The target was the phosphocarrier protein HPr from Streptosporangiales: MAERKVTVESEVGLHARPAATFVQTATKAPMDVTVVKMGSGGTPVNAKSILSVLALDVRHGDTIIISAEGDGADSVLDQLAAIASAS

The starting binder was a nanobody, numbered sequentially along its chain: QVQLVESGGGLVQAGGSLRLSCAASGRTDNITIMGWYRQAPGKQRELVAAIRSSGLTSYGDFVKGRFTISRGNAKNTVYLQMNSLSVEDTAVYYCAAARLIILDPRLGQFKLKEYWGQGTQVTVSS

A model of the two together, with the target as the first chain:
């Protein structure tokens, strides 16, 4: 199991284009990918669902945990972390 | 146990407009977001628009200001106003919603469950 703890630096948070890019990238991954907002009380959601990602309501400065397992998981998580931390 | 029913689809000429409606029934409490997806033959389903319970909206890049999502007064109905339609907008349009389900209110633990409508066909003729 691999994971990344990422602070979201986009002014719009994980919404709009950053959210779309995040989900598109997750959807190309061959394994399941999950994301959760730290401190929210929510359980991890499917990172391949744009509706679920938007529902997390991740804002600028929030921290998320993204997780995946299997071959290529670290590469997928690095890509997703870069999208989430981009400003 | 949320039922989503779309309406308003049909045939329209390029440059025209359509207004789609989606009504939610059943357990509609704690719906945190509703939206519209579309899928053309041979293509992946893609987000068109979404509106959160707060009123915050999100749109797919291809919308480019042509479509507007809004919520009805009863808050269990959403609309998609589609203007300046082109042949590339031809697709089945699906309503979707995410409902927040409380697992442990003392810990604030919850999960999200997604619901989908059966879709309504939009066909744009040249």
């Amino acid at each position: 199991m691999a994971e990344r703890k990422v602070t979201v630096e986009s002014e719009v948070g994980l919404h709009a284009r950053p959210a779309a890019t995040f989900v598109q990238t997750a959807t190309k991954a061959p394994m399941d990918v999950t994301v959760v907002k730290m401190g929210s009380g929510g359980t991890p959601v499917n990172a391949k669902s744009i509706l679920s990602v938007l529902a997390l309501d991740v804002r600028h400065g929030d921290t998320i945990i993204i997780s995946a397992e299997g071959d290529g998981a670290d590469s997928v998580l690095d890509q997703l972390a870069a999208i989430a931390s981009a400003s | 146990q949320v039922q989503l029913v779309e309406s308003g689809g049909g045939l329209v000429q390029a440059g025209g407009s359509l207004r789609l409606s989606c009504a939610a029934s059943g357990r509609t409490d704690n719906i945190t977001i509703m939206g519209w997806y579309r899928q053309a033959p041979g293509k992946q389903r893609e987000l068109v628009a979404a509106i959160r319970s707060s009123g915050l909206t999100s749109y797919g890049d291809f919308v480019k200001g042509r479509f507007t999502i809004s919520r009805g007064n009863a808050k269990n109905t959403v609309y998609l106003q589609m203007n300046s339609l082109s042949v590339e907008d031809t697709a089945v349009y699906y309503c979707a919603a995410a409902r927040l389900i409380i697992l442990d209110p003392r810990l604030g633990q919850f999960k999200l469950k997604e619901y989908w409508g059966q879709g309504t066909q939009v066909t744009v003729s040249s």

Nothing was measured experimentally; all structures and binding effects were predicted by computation.

The first mutant, Leu112Asp, replaced a CDR3 leucine that rested against target Val45 and Ala55. Introduced into the binder, it compromised the predicted affinity. No reliable binding pose emerged, probably because a carboxylate was a poor partner for these nonpolar side chains.

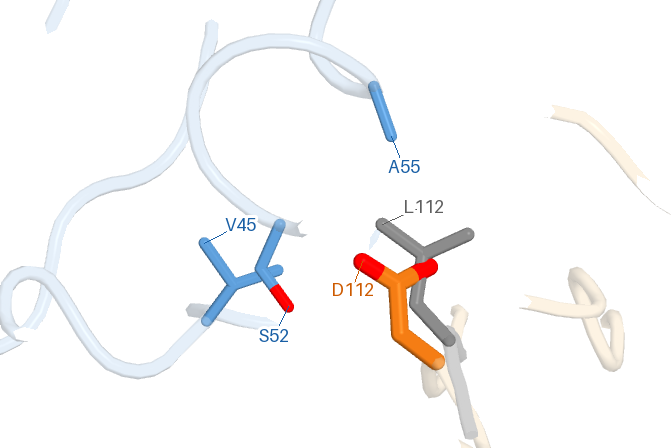
Leu112Asp is overlaid on the earlier pose, with the old side chain gray, the new one orange and target Val45, Ser52 and Ala55 blue. In every panel, a dashed line is a polar contact in that particular model; the discussion ignores those that don't recur across predictions.

Glu114His changed a CDR3 glutamate that hydrogen-bonded to target Ser49 and Ser52. Set against the running best, still the starting design, it showed inferior computed binding. The mutant could not be placed with confidence. Histidine may have lacked the reach and geometry that let a carboxylate accept bonds from both serines.

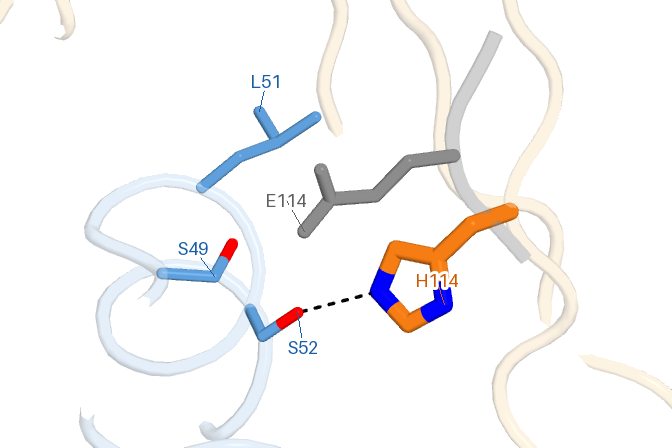
Glu114His is shown with target Ser49, Leu51 and Ser52.

Gly108Tyr added a ring where CDR3 brushed target Ser40 and Gly41. Here the mutation lowered predicted binding. The pose became uncertain, perhaps because the loop needed the small size or backbone freedom of glycine.

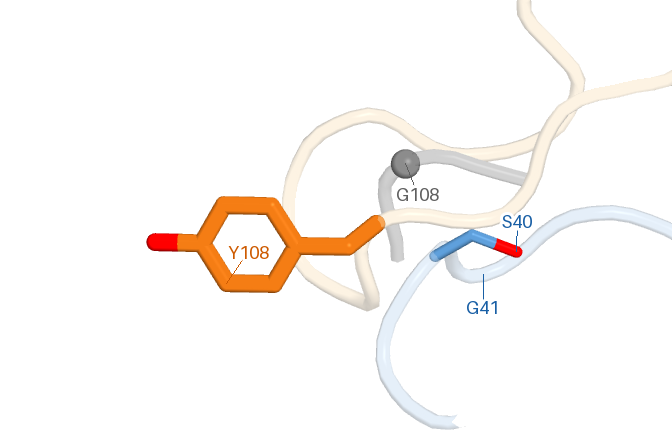
Gly108Tyr is shown beside target Ser40 and Gly41.

Ala97Val+Phe110Leu altered two CDR3 residues. Ala97 had grazed target Leu51, while Phe110 lay along target Ser40, Gly41 and Gly42 and formed backbone-to-backbone hydrogen bonds with target Gly41 and Thr43. The mutant was a weaker predicted binder than the running best. It gave no dependable pose. Losing a flat ring against exposed, glycine-rich backbone was a plausible cause, although neither mutation was tested alone.

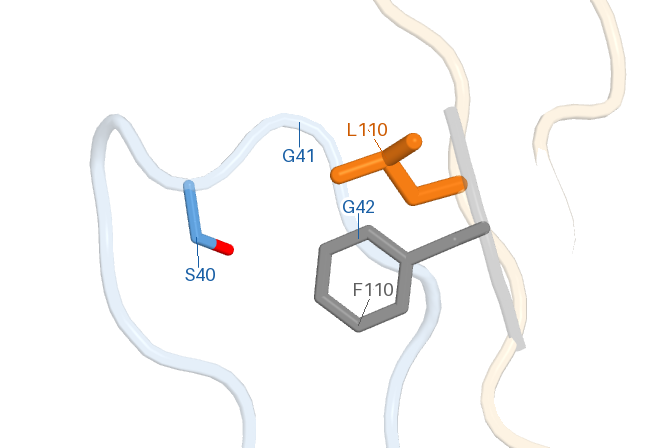
Phe110Leu is shown with target Ser40, Gly41 and Gly42.

Ser54Asp+Gln109Arg replaced a CDR2 serine without persistent target contact and a CDR3 glutamine that skimmed target Gly41. The pair was judged a winner for predicted binding and became the running best. Arg109 kept the marginal contact, Asp54 lay near the likewise negative target Asp57, and binder Arg52 now lay near the likewise positive target Arg59. These contacts did not explain the gain, and neither mutation could be credited separately.

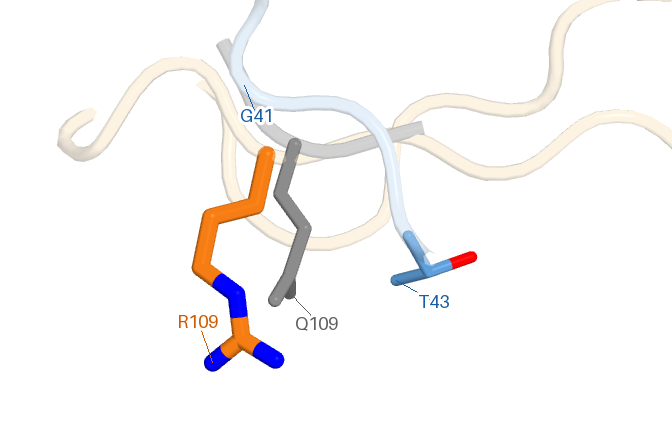
Gln109Arg is shown with target Gly41 and Thr43.

Gly108Lys+Arg109Tyr changed neighbors at the edge of the interface, the glycine lightly touching target Ser40 and Gly41 and the arginine only Gly41. Adding the pair was expected to make binding weaker. Both positions kept their faint contacts, Lys108 also grazed target Gly42, and binder Lys111 settled against target Thr43. Given the Gly108Tyr result, loss of the glycine may have outweighed these additions.

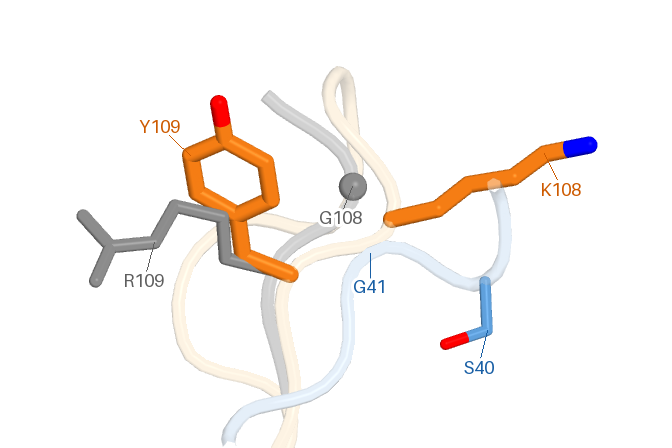
Gly108Lys+Arg109Tyr is shown near target Ser40 and Gly41.

Arg52Tyr replaced a CDR2 arginine that hydrogen-bonded to target His15 and the backbone of target Leu54. The arginine also leaned on target Asp57, forming a salt bridge, and lay near target Arg59. Once introduced, the mutation severely compromised the modelled affinity. No credible pose was obtained, presumably because a rigid, neutral ring could not sustain this polar network.

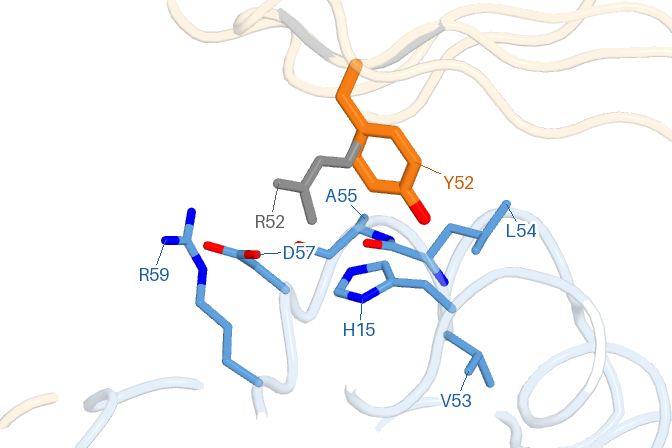
Arg52Tyr is overlaid on the earlier pose among target His15, Leu54, Asp57 and Arg59.

Arg52Lys exchanged the same arginine, with its bonds to target His15, Leu54 and Asp57, for a slimmer cation. Compared with the running best, its predicted binding was superior, and it was carried forward. Lys52 retained the hydrogen bonds and salt bridge and stayed near target Arg59, but no longer pressed against target Asp57. Its compact ammonium group may have fitted the site more easily while preserving the charge that tyrosine lacked.

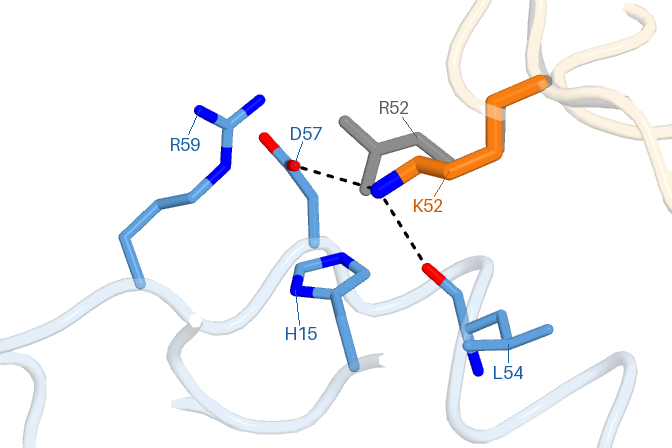
Arg52Lys is shown with target His15, Leu54, Asp57 and Arg59.

Phe110Asp+Leu112Trp changed both the CDR3 phenylalanine that covered target Ser40, Gly41 and Gly42, with backbone bonds to target Gly41 and Thr43, and the leucine that sat against target Val45 and Ala55. Here the pair sharply lowered predicted binding. The mutant could not be reliably positioned on the target. Aspartate may have given up useful ring contact and tryptophan may have overfilled the leucine's site, but their effects could not be separated.

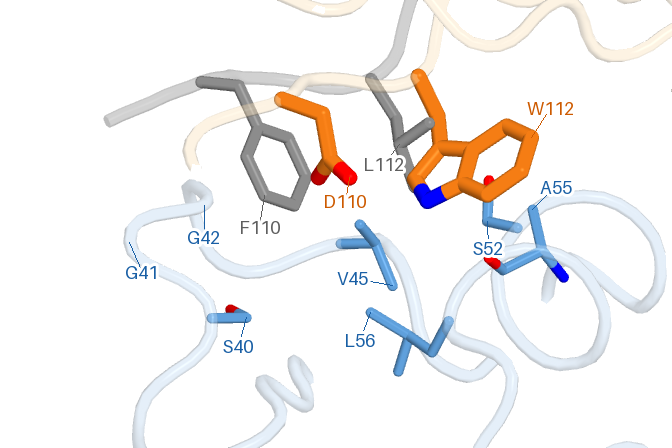
Phe110Asp+Leu112Trp is shown with target Ser40, Gly41, Gly42, Val45 and Ala55.

Thr32Ile changed a CDR1 threonine that just reached target Ala55. The mutant was computed to be a weaker binder than the running best. Ile32 made fuller contact with that alanine, so the contacts did not account for the loss.

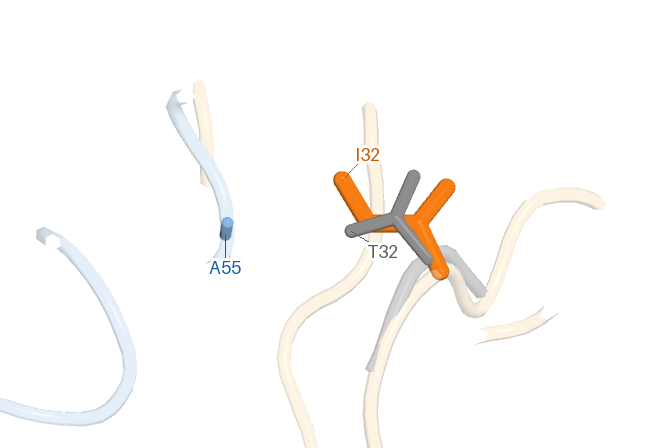
Thr32Ile is shown beside target Ala55.

Leu100Lys replaced a CDR3 leucine that had no lasting contact with the target. The mutation was rated a winner for predicted binding and joined the running best. Lys100 made no lasting contact either, leaving the gain unexplained by the interface. A charged side chain may simply have suited this position better if it faced solvent.

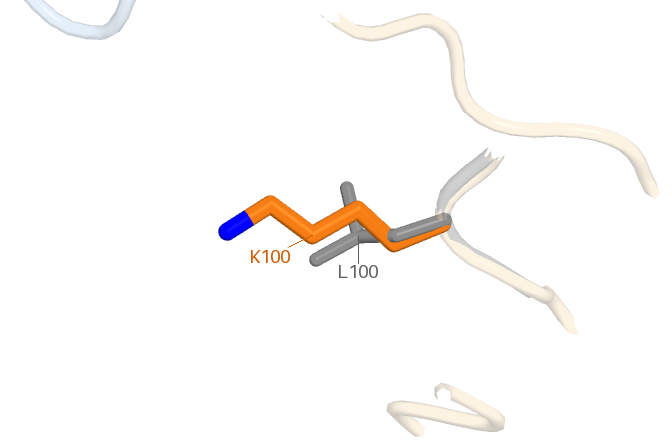
Leu100Lys is shown with no target residue close enough to be drawn.

Gly108Phe+Arg109Tyr placed two rings in CDR3, where the glycine had brushed target Ser40 and Gly41 and the arginine had skimmed Gly41. Adding them was expected to weaken binding. Phe108 made only the same light contacts, while Tyr109 came to rest on target Thr43 and binder Lys111 lost its hold there. The tyrosine thus appeared to trade one contact for another, and loss of the glycine was again a possible cause.

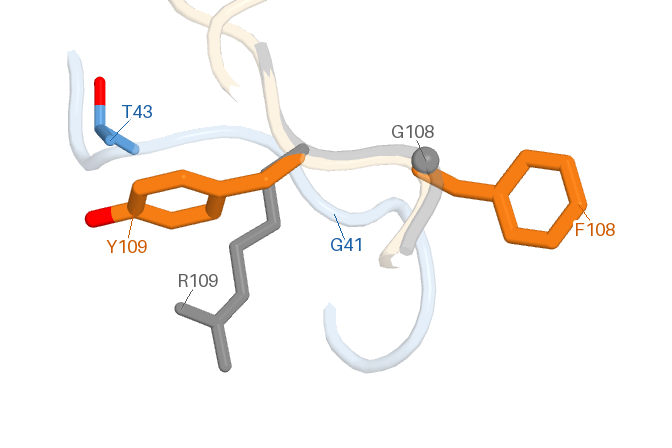
Gly108Phe+Arg109Tyr is shown with target Gly41 and Thr43.

Ser58Asn+Leu103Phe altered a CDR2 serine in slight contact with target Leu54 and a CDR3 leucine in slight contact with target Thr43. Introduced together, the mutations greatly compromised the predicted affinity. No trustworthy pose remained. Either larger side chain might have crowded the interface or disturbed its own loop, but the faint original contacts did not explain so large a loss.

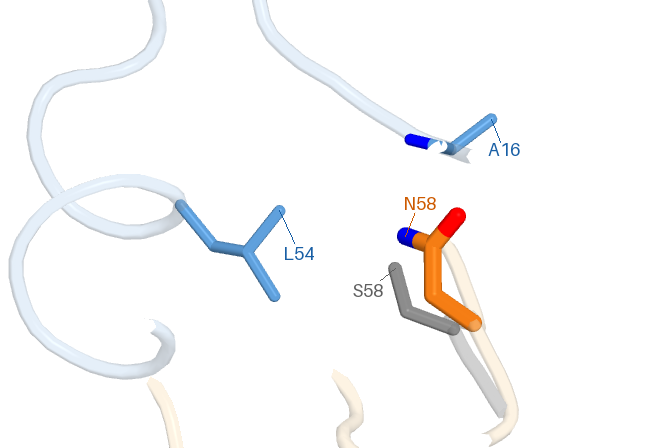
Ser58Asn is overlaid on the earlier pose near target Ala16 and Leu54.

Ala97Asp put a carboxylate in place of the CDR3 alanine that grazed target Leu51. Set against the running best, its computed binding was indistinguishable, and it was not retained. Asp97 still only grazed that leucine, and binder Lys111 lost its contact with target Thr43. The position was probably peripheral enough to tolerate a charge.

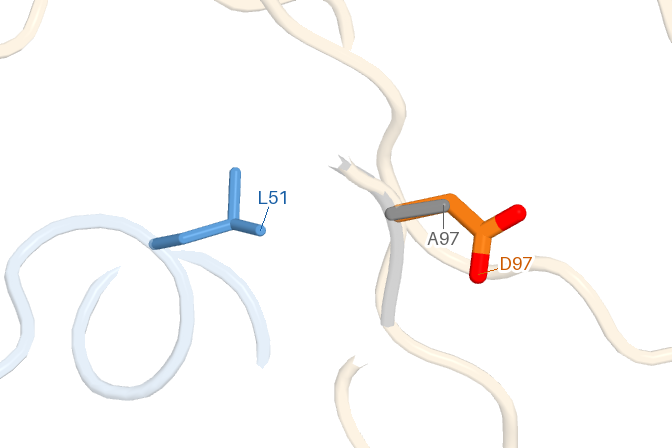
Ala97Asp is shown beside target Leu51.

Ser58Thr+Arg109Tyr changed the CDR2 serine that just reached target Leu54 and the CDR3 arginine that just reached target Gly41. Here the pair kept predicted binding about steady, and the running best was unchanged. Thr58 and Tyr109 each sat more fully against the same partner, with no evident net benefit. Unless the two mutations offset each other, Tyr109 was tolerated, which pointed to position 108 as the liability in the earlier pairs containing it.

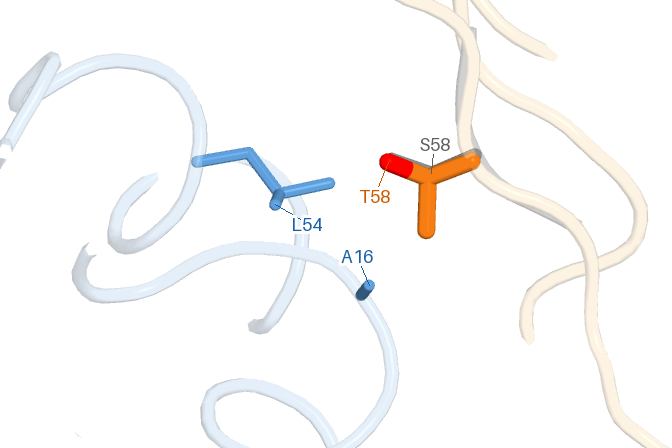
Ser58Thr is shown with target Ala16 and Leu54.

Ile33Phe enlarged a CDR1 side chain nestled against target Leu51 and Leu54. The mutant was predicted to be a far weaker binder than the running best. Phe33 kept both contacts and reached target Ala55, binder Ala96 and Trp116 closed on target Leu51, and binder Leu47 shifted from target Ile50 to Leu54. Binder Asp54 no longer lay near target Asp57, and binder Tyr37 lost its hydrogen bond to the backbone of target Leu51. The ring probably displaced the target helix, at a cost that the extra nonpolar contact could not repay.

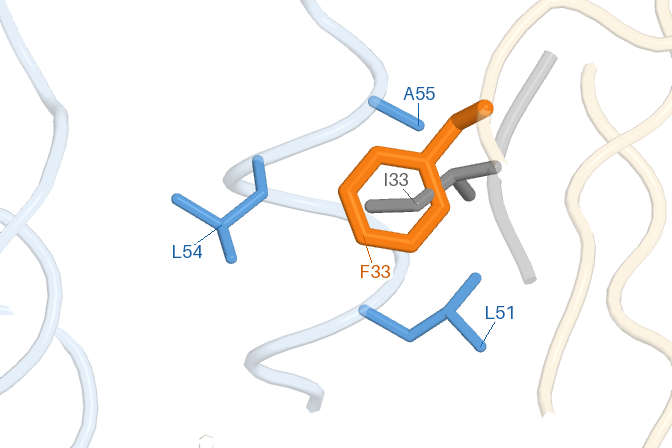
Ile33Phe is shown with target Leu51, Leu54 and Ala55.

Ala96Tyr replaced an alanine at the base of CDR3 that lightly touched target Leu51. It was judged a loser for predicted binding, by a wide margin. Tyr96 pressed against that leucine, but the hydrogen bond from binder Tyr37 to its backbone was again lost. As with Ile33Phe, added bulk may have kept the helix from seating against the framework.

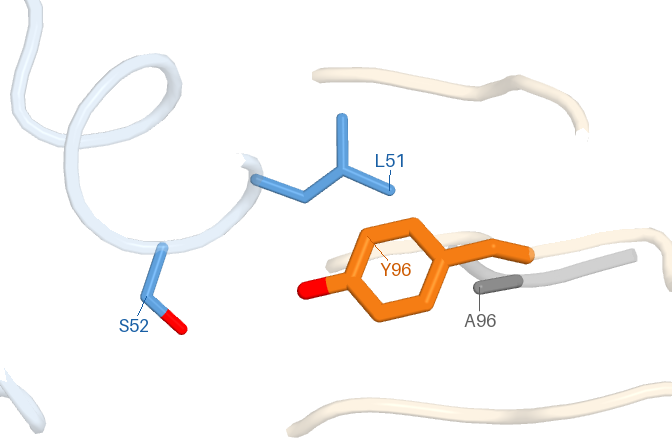
Ala96Tyr is shown with target Leu51 and Ser52.

The best design overall carried Arg52Lys+Ser54Asp+Leu100Lys+Gln109Arg, had a confidently modelled interface and was predicted to bind far better than the starting nanobody. Its sequence was: QVQLVESGGGLVQAGGSLRLSCAASGRTDNITIMGWYRQAPGKQRELVAAIKSDGLTSYGDFVKGRFTISRGNAKNTVYLQMNSLSVEDTAVYYCAAARKIILDPRLGRFKLKEYWGQGTQVTVSS

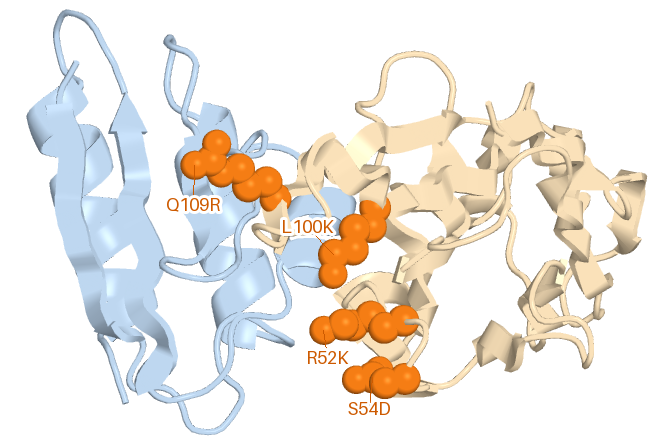
The final complex is shown with the target pale blue, the binder pale orange and the side chains that differ from the start as orange spheres.

Taken together, the predictions favored a closely fitted nonpolar surface against the target helix bearing Ile50, Leu51, Leu54 and Ala55. Binder Ile33, Leu47 and Leu112 supplied medium-sized aliphatic side chains, with Leu112 also covering target Val45. Binder Tyr37 added a ring and a hydrogen bond to the backbone of target Leu51, and the carboxylate of binder Glu114 engaged target Ser49 and Ser52. Along the target loop from Ser40 to Thr43, the preferred binder had an aromatic Phe110 with its backbone hydrogen bonds, Lys111 against target Thr43 and, apparently, a glycine at position 108.

At the polar edge of the site, the predictions favored a cation at binder position 52, lysine over arginine, to link target His15, Asp57 and the backbone of Leu54. In the final model, binder Asp54 and Asp61 also formed salt bridges with target Arg59 and Arg17, respectively, and binder Leu56 rested on target His15, although none of these was tested alone. Away from direct contact, lysine was preferred to leucine at binder position 100. The predictions disfavored aspartate at binder position 112, histidine at 114 and aromatic bulk at 33, 52 or 96. Extra nonpolar contact did not by itself improve predicted binding, and it accompanied large losses when the Tyr37 hydrogen bond was given up.